# Redesigning a minibinder for a bacterial serine aminopeptidase S33 domain-containing protein

Target sequence: MEREERVTFPNDQSQILKGVLHYPAGSTFSAAAILCHGMESNKESEKLVALGRALAQKGVLALRFDFACAGESSGKFEEITYSGEVQDLKAAFNHIRRYPARKIGILGSSMGGTVALLFAAEEPRVANLVTIAAPFHPEKITDKLLTREEVENWRRLGHILYHGRRINVSLLDDLKKIDVPGAAKKISCPVLILHGDADETVPVEEAEELYAQLRGPKKIRILKGADHRFSDPSLLTTAMEESLAWMTQHLQ

Starting binder sequence: SLVETVYKIRDPVHHEIRAISDAIEKGLGSRKDLEELKRVAEAKMDITMAALYKAEAEEAARQ

Modelled complex:
Amino acid sequence: MEREERVTFPNDQSQILKGVLHYPAGSTFSAAAILCHGMESNKESEKLVALGRALAQKGVLALRFDFACAGESSGKFEEITYSGEVQDLKAAFNHIRRYPARKIGILGSSMGGTVALLFAAEEPRVANLVTIAAPFHPEKITDKLLTREEVENWRRLGHILYHGRRINVSLLDDLKKIDVPGAAKKISCPVLILHGDADETVPVEEAEELYAQLRGPKKIRILKGADHRFSDPSLLTTAMEESLAWMTQHLQ
Amino acid sequence: SLVETVYKIRDPVHHEIRAISDAIEKGLGSRKDLEELKRVAEAKMDITMAALYKAEAEEAARQ
């Protein structure tokens, strides 16, 4: 019988990360998957819950977890950075390796997808990767969403208000340090890129650029009419089915 | 290979931890004793994972 189990594990700063494991029926599995949420989301995202259950039905141990500063995990939202989330994903990866699985895939949505790219560039044991609406140039997304004056005030005040929540200037500083195009060139595992051509937050060109830079096995699916959140249920179902198929295919 | 050997050691340690955790959940026996058994099993897992990482690093250095 499939079951869901709450787990905790520390990151490199001793913050407590919270997750849920989806166990396959029969308790025998040889593969695992990690599901990474986006910036304003958490492990309880409807799509991550559904995918975790679907992976377990296919015999894959699935972990959905809250990055530090999100959901039930330690930390304050205002402290969010890409580099911090890479360390959190590293902690999740190390945690799931304590389970009897040989191959571990990763799916990441939006910011979580970019974090997964950065992580996989430095972790050759990632067996496959799926990104959904992931920024390839996250610094350009900032420029698209904010005026020059808003960015200047972010630096001057040490924070910005975004959808009513504080984000510290440390995110802006972190954007100068990360190199997503360089990371993409280092990834050797199979990557599925999912993106909507109606995404007004992360332009579909970002997915096309990622595809061009990947050097390993790769596939891109541009879903016509899909927005950033995949709010159309049929398009979301398609994205989830493609994700599940890709992940299970490349965990054999 | 050493990596494969360590995987074969890891899996029984996981199952041991699982069995102890299930016994605690069911209220079987002394909770204090079971928590101690679990601590020891988890320490064995930590050592096993350290050995795995070391074996993997040595393989990476050869190729």
């Amino acid at each position: 019988m499939e079951r869901e189990e709450r787990v905790t594990f520390p990151n490199d700063q001793s913050q407590i990360l919270k997750g849920v494991l989806h166990y396959p029926a029969g308790s025998t599995f040889s593969a695992a998957a990690i599901l990474c949420h986006g910036m304003e989301s958490n492990k309880e995202s409807e799509k991550l819950v559904a995918l975790g259950r679907a992976l377990a039905q296919k015999g894959v141990l699935a972990l959905r977890f809250d990055f530090a500063c999100a959901g039930e995990s330690s930390g304050k939202f205002e402290e969010i950075t890409y580099s911090g989330e890479v360390q959190d994903l590293k902690a999740a990866f190390n945690h799931i390796r304590r389970y009897p699985a040989r191959k571990i895939g990763i799916l990441g949505s939006s910011m979580g997808g970019t974090v997964a790219l950065l992580f996989a560039a430095e972790e050759p044991r990632v067996a496959n990767l799926v990104t959904i609406a992931a920024p390839f140039h996250p610094e350009k997304i900032t420029d698209k969403l904010l005026t020059r004056e808003e960015v200047e005030n972010w630096r001057r005040l040490g924070h910005i208000l975004y959808h009513g929540r504080r984000i510290n200037v440390s995110l802006l500083d972190d954007l100068k340090k990360i190199d997503v195009p360089g990371a993409a060139k280092k990834i050797s595992c199979p990557v599925l890129i999912l993106h909507g051509d109606a995404d007004e937050t992360v332009p579909v060109e970002e997915a096309e650029e990622l595809y061009a830079q990947l050097r390993g096995p790769k596939k891109i699916r541009i879903l016509k009419g899909a927005d950033h959140r995949f709010s159309d249920p049929s398009l979301l179902t398609t994205a989830m089915e493609e994700s599940l198929a890709w992940m299970t295919q490349h965990l054999q | 290979s050493l990596v494969e050997t360590v995987y074969k050691i890891r899996d029984p340690v996981h199952h041991e931890i699982r069995a102890i955790s299930d016994a605690i959940e069911k209220g079987l026996g002394s909770r204090k004793d079971l928590e101690e058994l679990k601590r020891v099993a988890e320490a064995k897992m930590d050592i096993t994972m350290a050995a795995l990482y070391k074996a993997e690093a040595e393989e990476a250095a050869r190729q």

All structures and binding effects here are computed, not measured.

1. What does H15→D + R18→E + E56→Q do to the starting binder, our first template? Binder H15 grazes target P100. R18 bonds to target E5 and Y23 but sits near the like-charged R3, and E56 forms salt bridges with target R97 and R125. Result: predicted affinity decreases sharply, and the binder cannot be placed reliably. Lost charge pairs may be responsible, though the three effects cannot be separated.

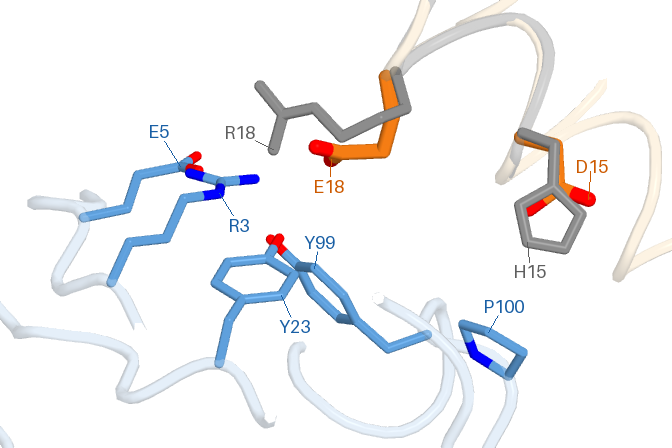
R18→E and H15→D overlaid on the template's pose near target R3, E5, Y23 and P100, with old side chains gray, new ones orange and target residues blue. Only one of the repeated predictions is pictured each time, with dashes for its possible hydrogen bonds; the discussion ignores those that don't recur across predictions.

2. How does H14→Y + E16→Q + Y53→W fare? Binder H14 rests against target Y99 and P100, E16 makes no lasting contact, and Y53 brushes target N94 and R97. Result: predicted binding is essentially unchanged, so the template stays. Y14 additionally reaches target F29, and W53 leans on N94. The larger rings seem to fit without a net gain.

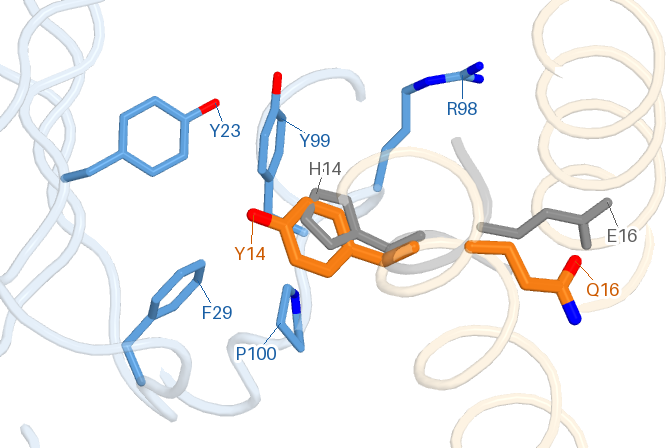
H14→Y and E16→Q with target Y23, F29, R98, Y99 and P100.

3. What about Y53→F alone? This removes the hydroxyl from a ring that only skims target N94 and R97. Result: the predicted effect is strongly negative. F53 settles against both residues, but binder E4 loses its salt bridge to target R102, R10 its hydrogen bond to the target A101 backbone, and E56 its packing against target R125. Position 53 may need a group that can hydrogen-bond in these polar surroundings.

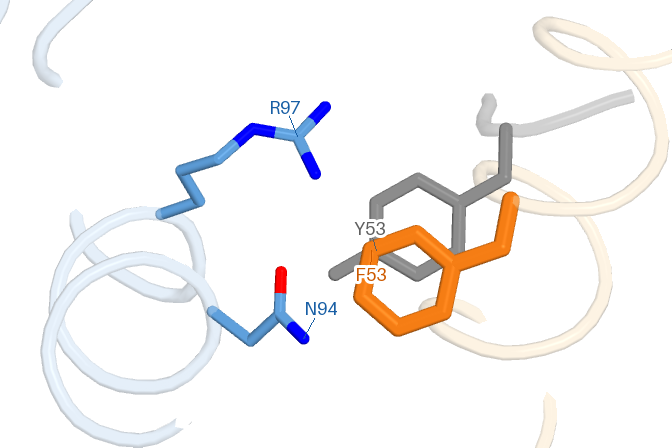
Y53→F beside target N94 and R97.

4. Does V6→L matter? Binder V6 has no persistent contact with the target. Result: predicted affinity increases, and this design becomes the template. L6 makes no contact either, but binder Y53 gains a hydrogen bond to the backbone of target N94. The benefit is presumably indirect, perhaps because leucine suits a helix better than the β-branched valine.

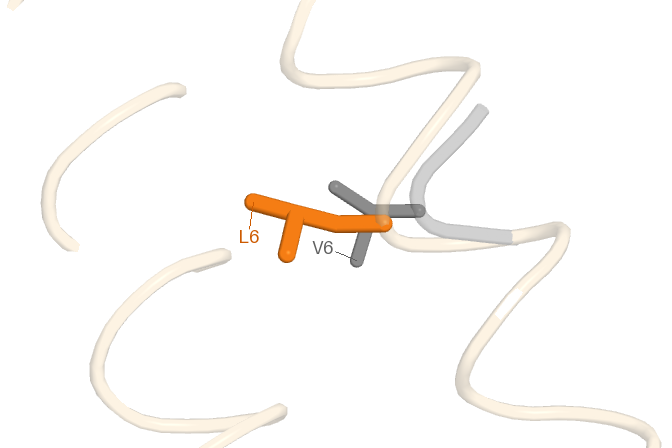
V6→L, with no target residue close enough to show.

5. What happens with D11→N + H14→Y + D46→V? Binder D11 lies against target P100, H14 against Y99 and P100, and D46 pairs with target R98. Result: the design scores far below the template. Y14 keeps the histidine's contacts, but N11 only grazes P100 and V46 has no steady partner. Losing the salt bridge to R98 is a plausible cause, though it is not tested alone.

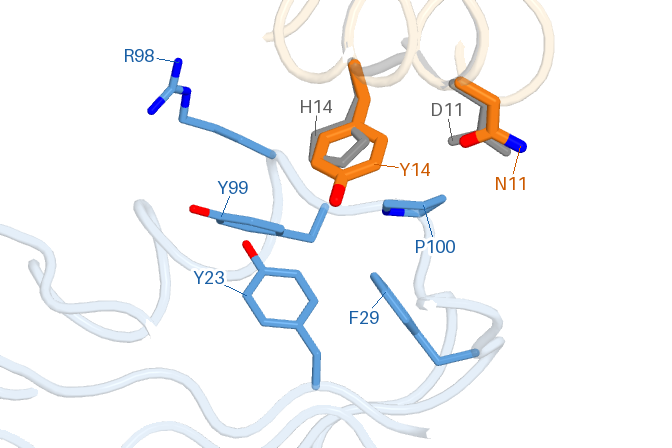
H14→Y and D11→N near target F29, R98, Y99 and P100.

6. What is the effect of M45→Q + M49→F + E56→D? Binder M45 lies along target R98, M49 along R97 and R98, and E56 pairs with R97 and R125. Result: predicted binding is greatly reduced, with no dependable binding mode. Flexible methionines may fit the arginines' hydrocarbon stems better than a polar amide or rigid ring, and the shorter aspartate may not reach its partners.

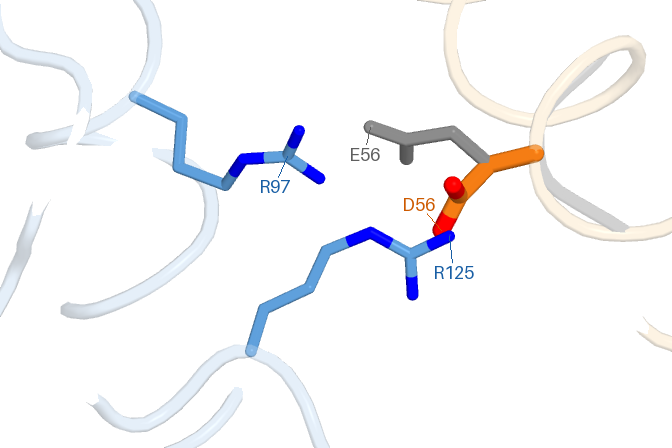
E56→D overlaid on the template's pose beside target R97 and R125.

7. Where does D46→Q + L52→E + E56→W lead? Binder D46 and E56 form salt bridges to target R98, R97 and R125, while L52 lightly touches R97. Result: the set is predicted to be highly deleterious, and the binder's position becomes uncertain. The new acid at 52 apparently cannot make up for the two removed.

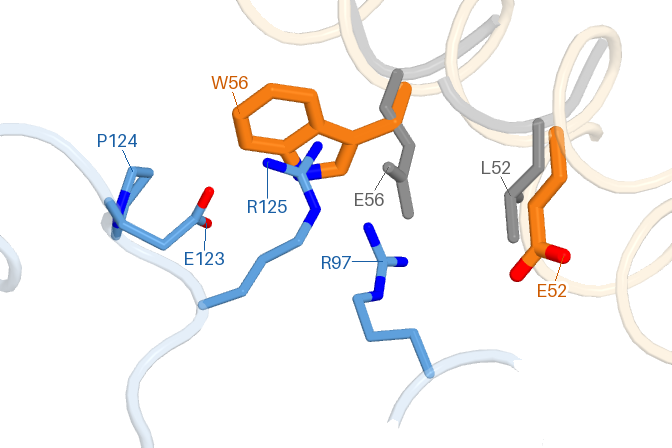
E56→W and L52→E overlaid on the template's pose near target R97, E123, P124 and R125.

8. How about R10→N + R18→K? Binder R10 hydrogen-bonds to the backbone of target R97, Y99 and A101 and nestles against R98 and P100. R18 pairs with target E5, near R3. Result: predicted affinity decreases steeply, leaving no trustworthy complex. Lysine keeps the charge at 18, so suspicion falls on asparagine, which lacks arginine's reach and its fan of hydrogen-bond donors.

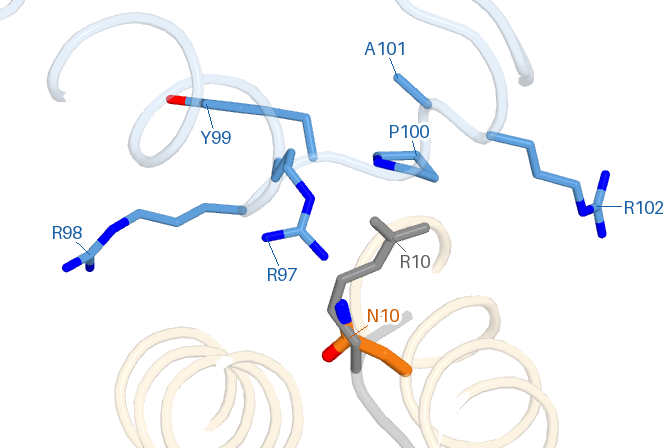
R10→N beside target residues R97 through R102.

9. What follows from R18→Y + Y53→K + E56→S? Binder R18 pairs with target E5, Y53 hydrogen-bonds to the target N94 backbone, and E56 bridges target R97 and R125. Result: the design scores far below the template and has no well-defined placement. Removing an acid and adding a lysine near target arginines probably makes the local charges a poor match.

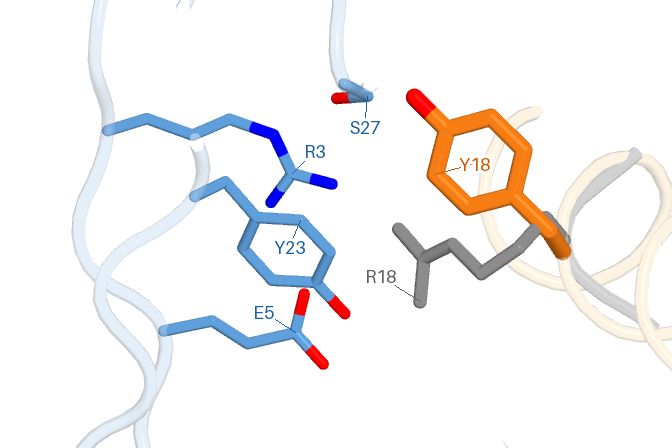
R18→Y overlaid on the template's pose near target R3, E5, Y23 and S27.

10. What does Y7→V + R10→T + D46→S bring? Binder Y7 hydrogen-bonds to target R97 and leans on R102, R10 grips the backbone of the target's loop around P100, and D46 pairs with R98. Result: the predicted effect is strongly negative, with no reliable docking. All three replacements are small, and likely too short to maintain these contacts.

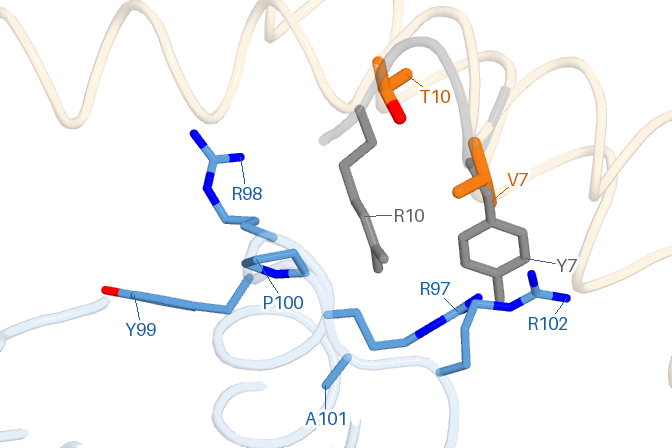
R10→T and Y7→V overlaid on the template's pose by target R97 through R102.

11. How does R10→Q + E42→D + E56→R compare? Binder R10 holds the target backbone, E42 just reaches target R98, and E56 pairs with R97 and R125. Result: predicted binding is severely reduced, and the arrangement of the complex is unresolved. Glutamine offers fewer donors than arginine, and a positive charge at 56 would be expected to repel the former partners.

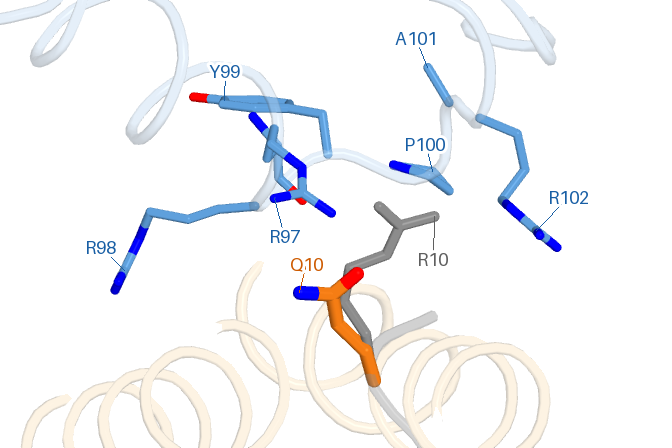
R10→Q overlaid on the template's pose by target R97 through R102.

12. What does H14→R do by itself? The binder's histidine ring sits against target Y99 and P100. Result: predicted affinity decreases sharply, and no convincing binding mode emerges. This patch probably prefers a ring to a long, charged chain, especially with target arginines nearby.

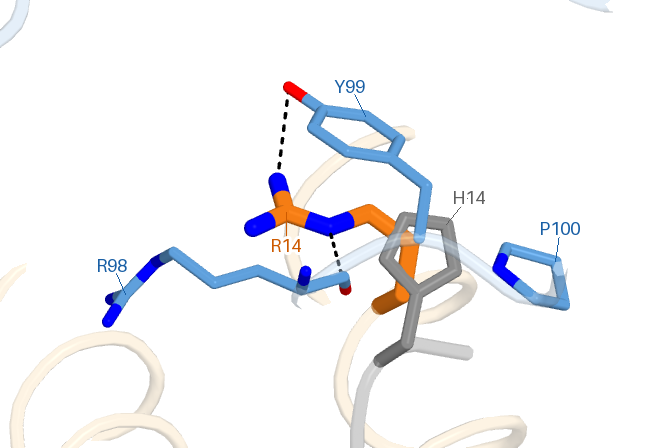
H14→R near target R98, Y99 and P100.

13. And R10→T + Y53→F + E56→D? Binder R10 bonds to the target backbone at R97, Y99 and A101, Y53 to that of N94, and E56 pairs with target R97 and R125. Result: the combination is predicted to be highly deleterious, without a dependable placement. F53 has already scored poorly alone, and shortening the other two side chains may add to the damage.

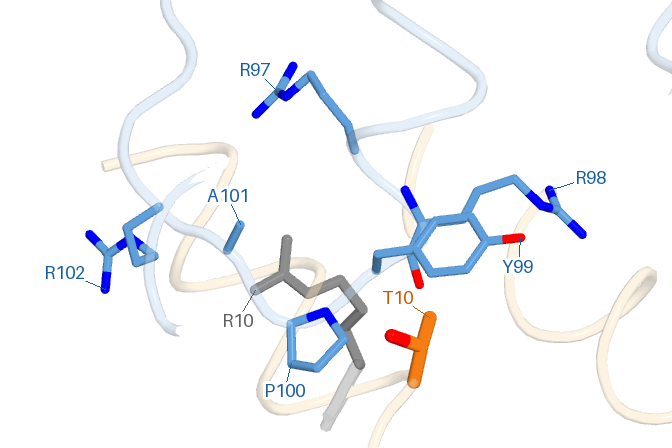
R10→T overlaid on the template's pose by target R97 through R102.

14. What about Y7→E? Binder Y7 hydrogen-bonds to target R97 and lies against R102. Result: the design scores far below the template. Despite the nearby arginines, E7 finds no stable partner, and binder R10 loses its hold on target Y99, P100 and A101. The ring may help seat R10 against the loop, which a negative charge does not appear to do.

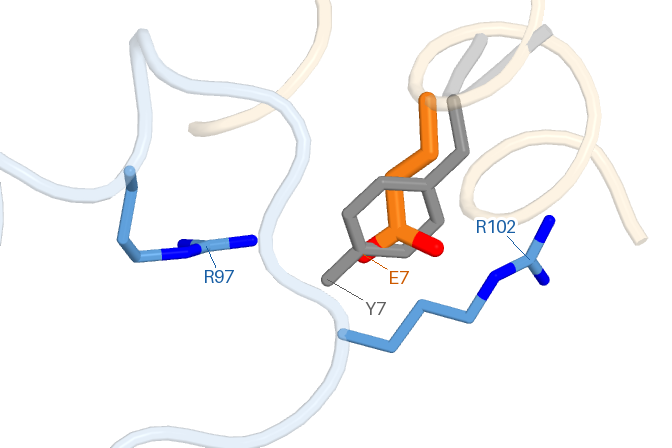
Y7→E with target R97 and R102.

15. What comes of D11→N + S30→D? Binder D11 rests against target P100, while S30, in the binder's loop, has no steady contact. Result: predicted binding is reduced. N11 still meets P100 and D30 remains unengaged, so the contacts do not explain the drop.

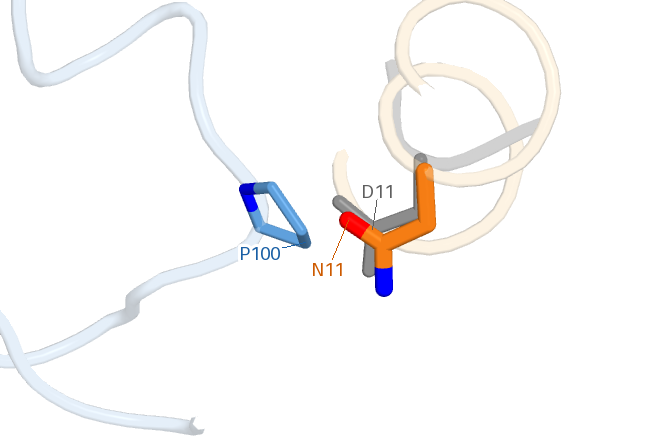
D11→N beside target P100.

16. How does P12→A + H14→Y perform? Binder P12 sits in the first helix without a lasting target contact, and H14 lies against target Y99 and P100. Result: predicted binding is improved, and both substitutions enter the template. Y14 keeps those contacts, A12 adds none, and binder R10 now also presses against target Y99. Replacing proline may steady the helix, but neither change is tested alone.

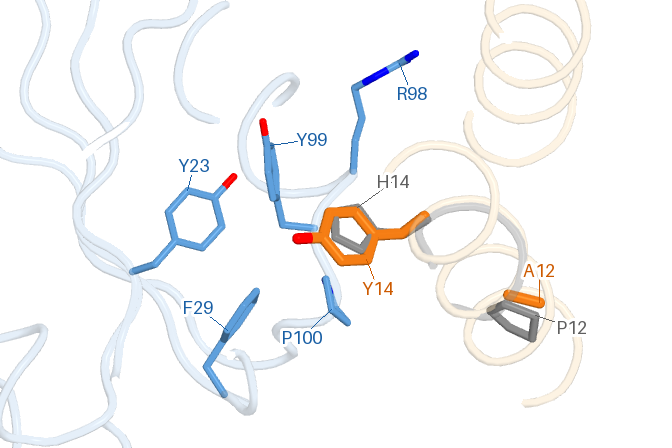
H14→Y and P12→A near target F29, R98, Y99 and P100.

17. What does Y7→F + A41→V + Y53→D do? Binder Y7 contacts target R97 and R102, A41 has no steady partner, and Y53 now hydrogen-bonds to target N94 and rests against N94 and R97. Result: predicted affinity increases, and all three substitutions are kept. F7 gives up the hydrogen bond but stays against R102, while V41 makes no lasting contact. D53 forms salt bridges with R97 and R125, and binder E56 keeps its own, though it stops packing against R125. The new charge pairing is a likely contributor, but is not isolated.

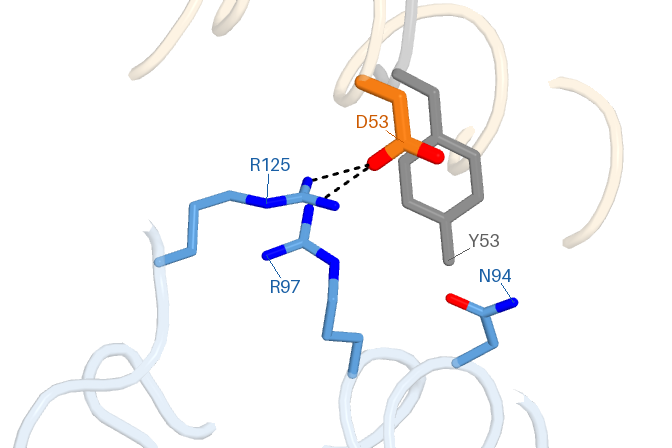
Y53→D with target N94, R97 and R125.

The best design carries V6→L + Y7→F + P12→A + H14→Y + A41→V + Y53→D. It scores far above the starting binder, with a confidently predicted interface.

Final binder sequence: SLVETLFKIRDAVYHEIRAISDAIEKGLGSRKDLEELKRVVEAKMDITMAALDKAEAEEAARQ

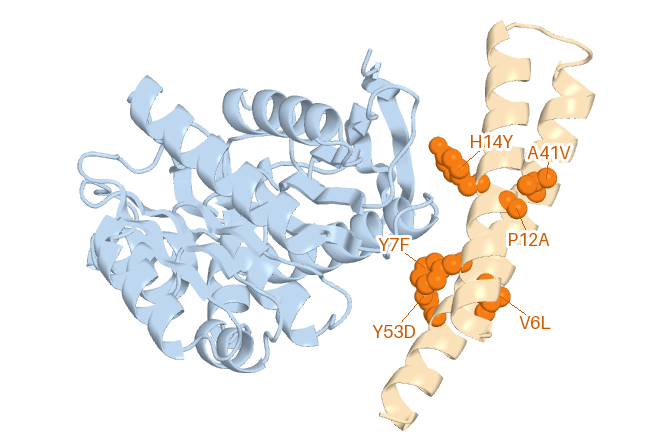
The final complex, with the target pale blue, the binder pale orange and side chains that differ from the start as orange spheres.

For this target, the predictions favor a binder that grips the R97–R102 stretch and meets its arginines with acids. On the binder's first helix, that means arginine at 10 to hydrogen-bond to the target backbone, a ring at 7 against target R102, and histidine or tyrosine at 14 against target Y99 and P100. Binder E4 pairs with target R102, and D11 rests against P100.

On the second helix, the favored pattern is methionines at 45 and 49 along the target's arginine stems, aspartate at 46 for target R98, and acids at 53 and 56 for target R97 and R125. Away from the interface, helix-friendly L6 is predicted to help, and A12 may too.

The clearest substitutions to avoid, each predicted to be strongly deleterious alone, are glutamate at 7, arginine at 14 and phenylalanine at 53. Every design that replaces binder R10, R18, D46 or E56 also scores far lower, although those changes always come with others, so their individual costs remain uncertain.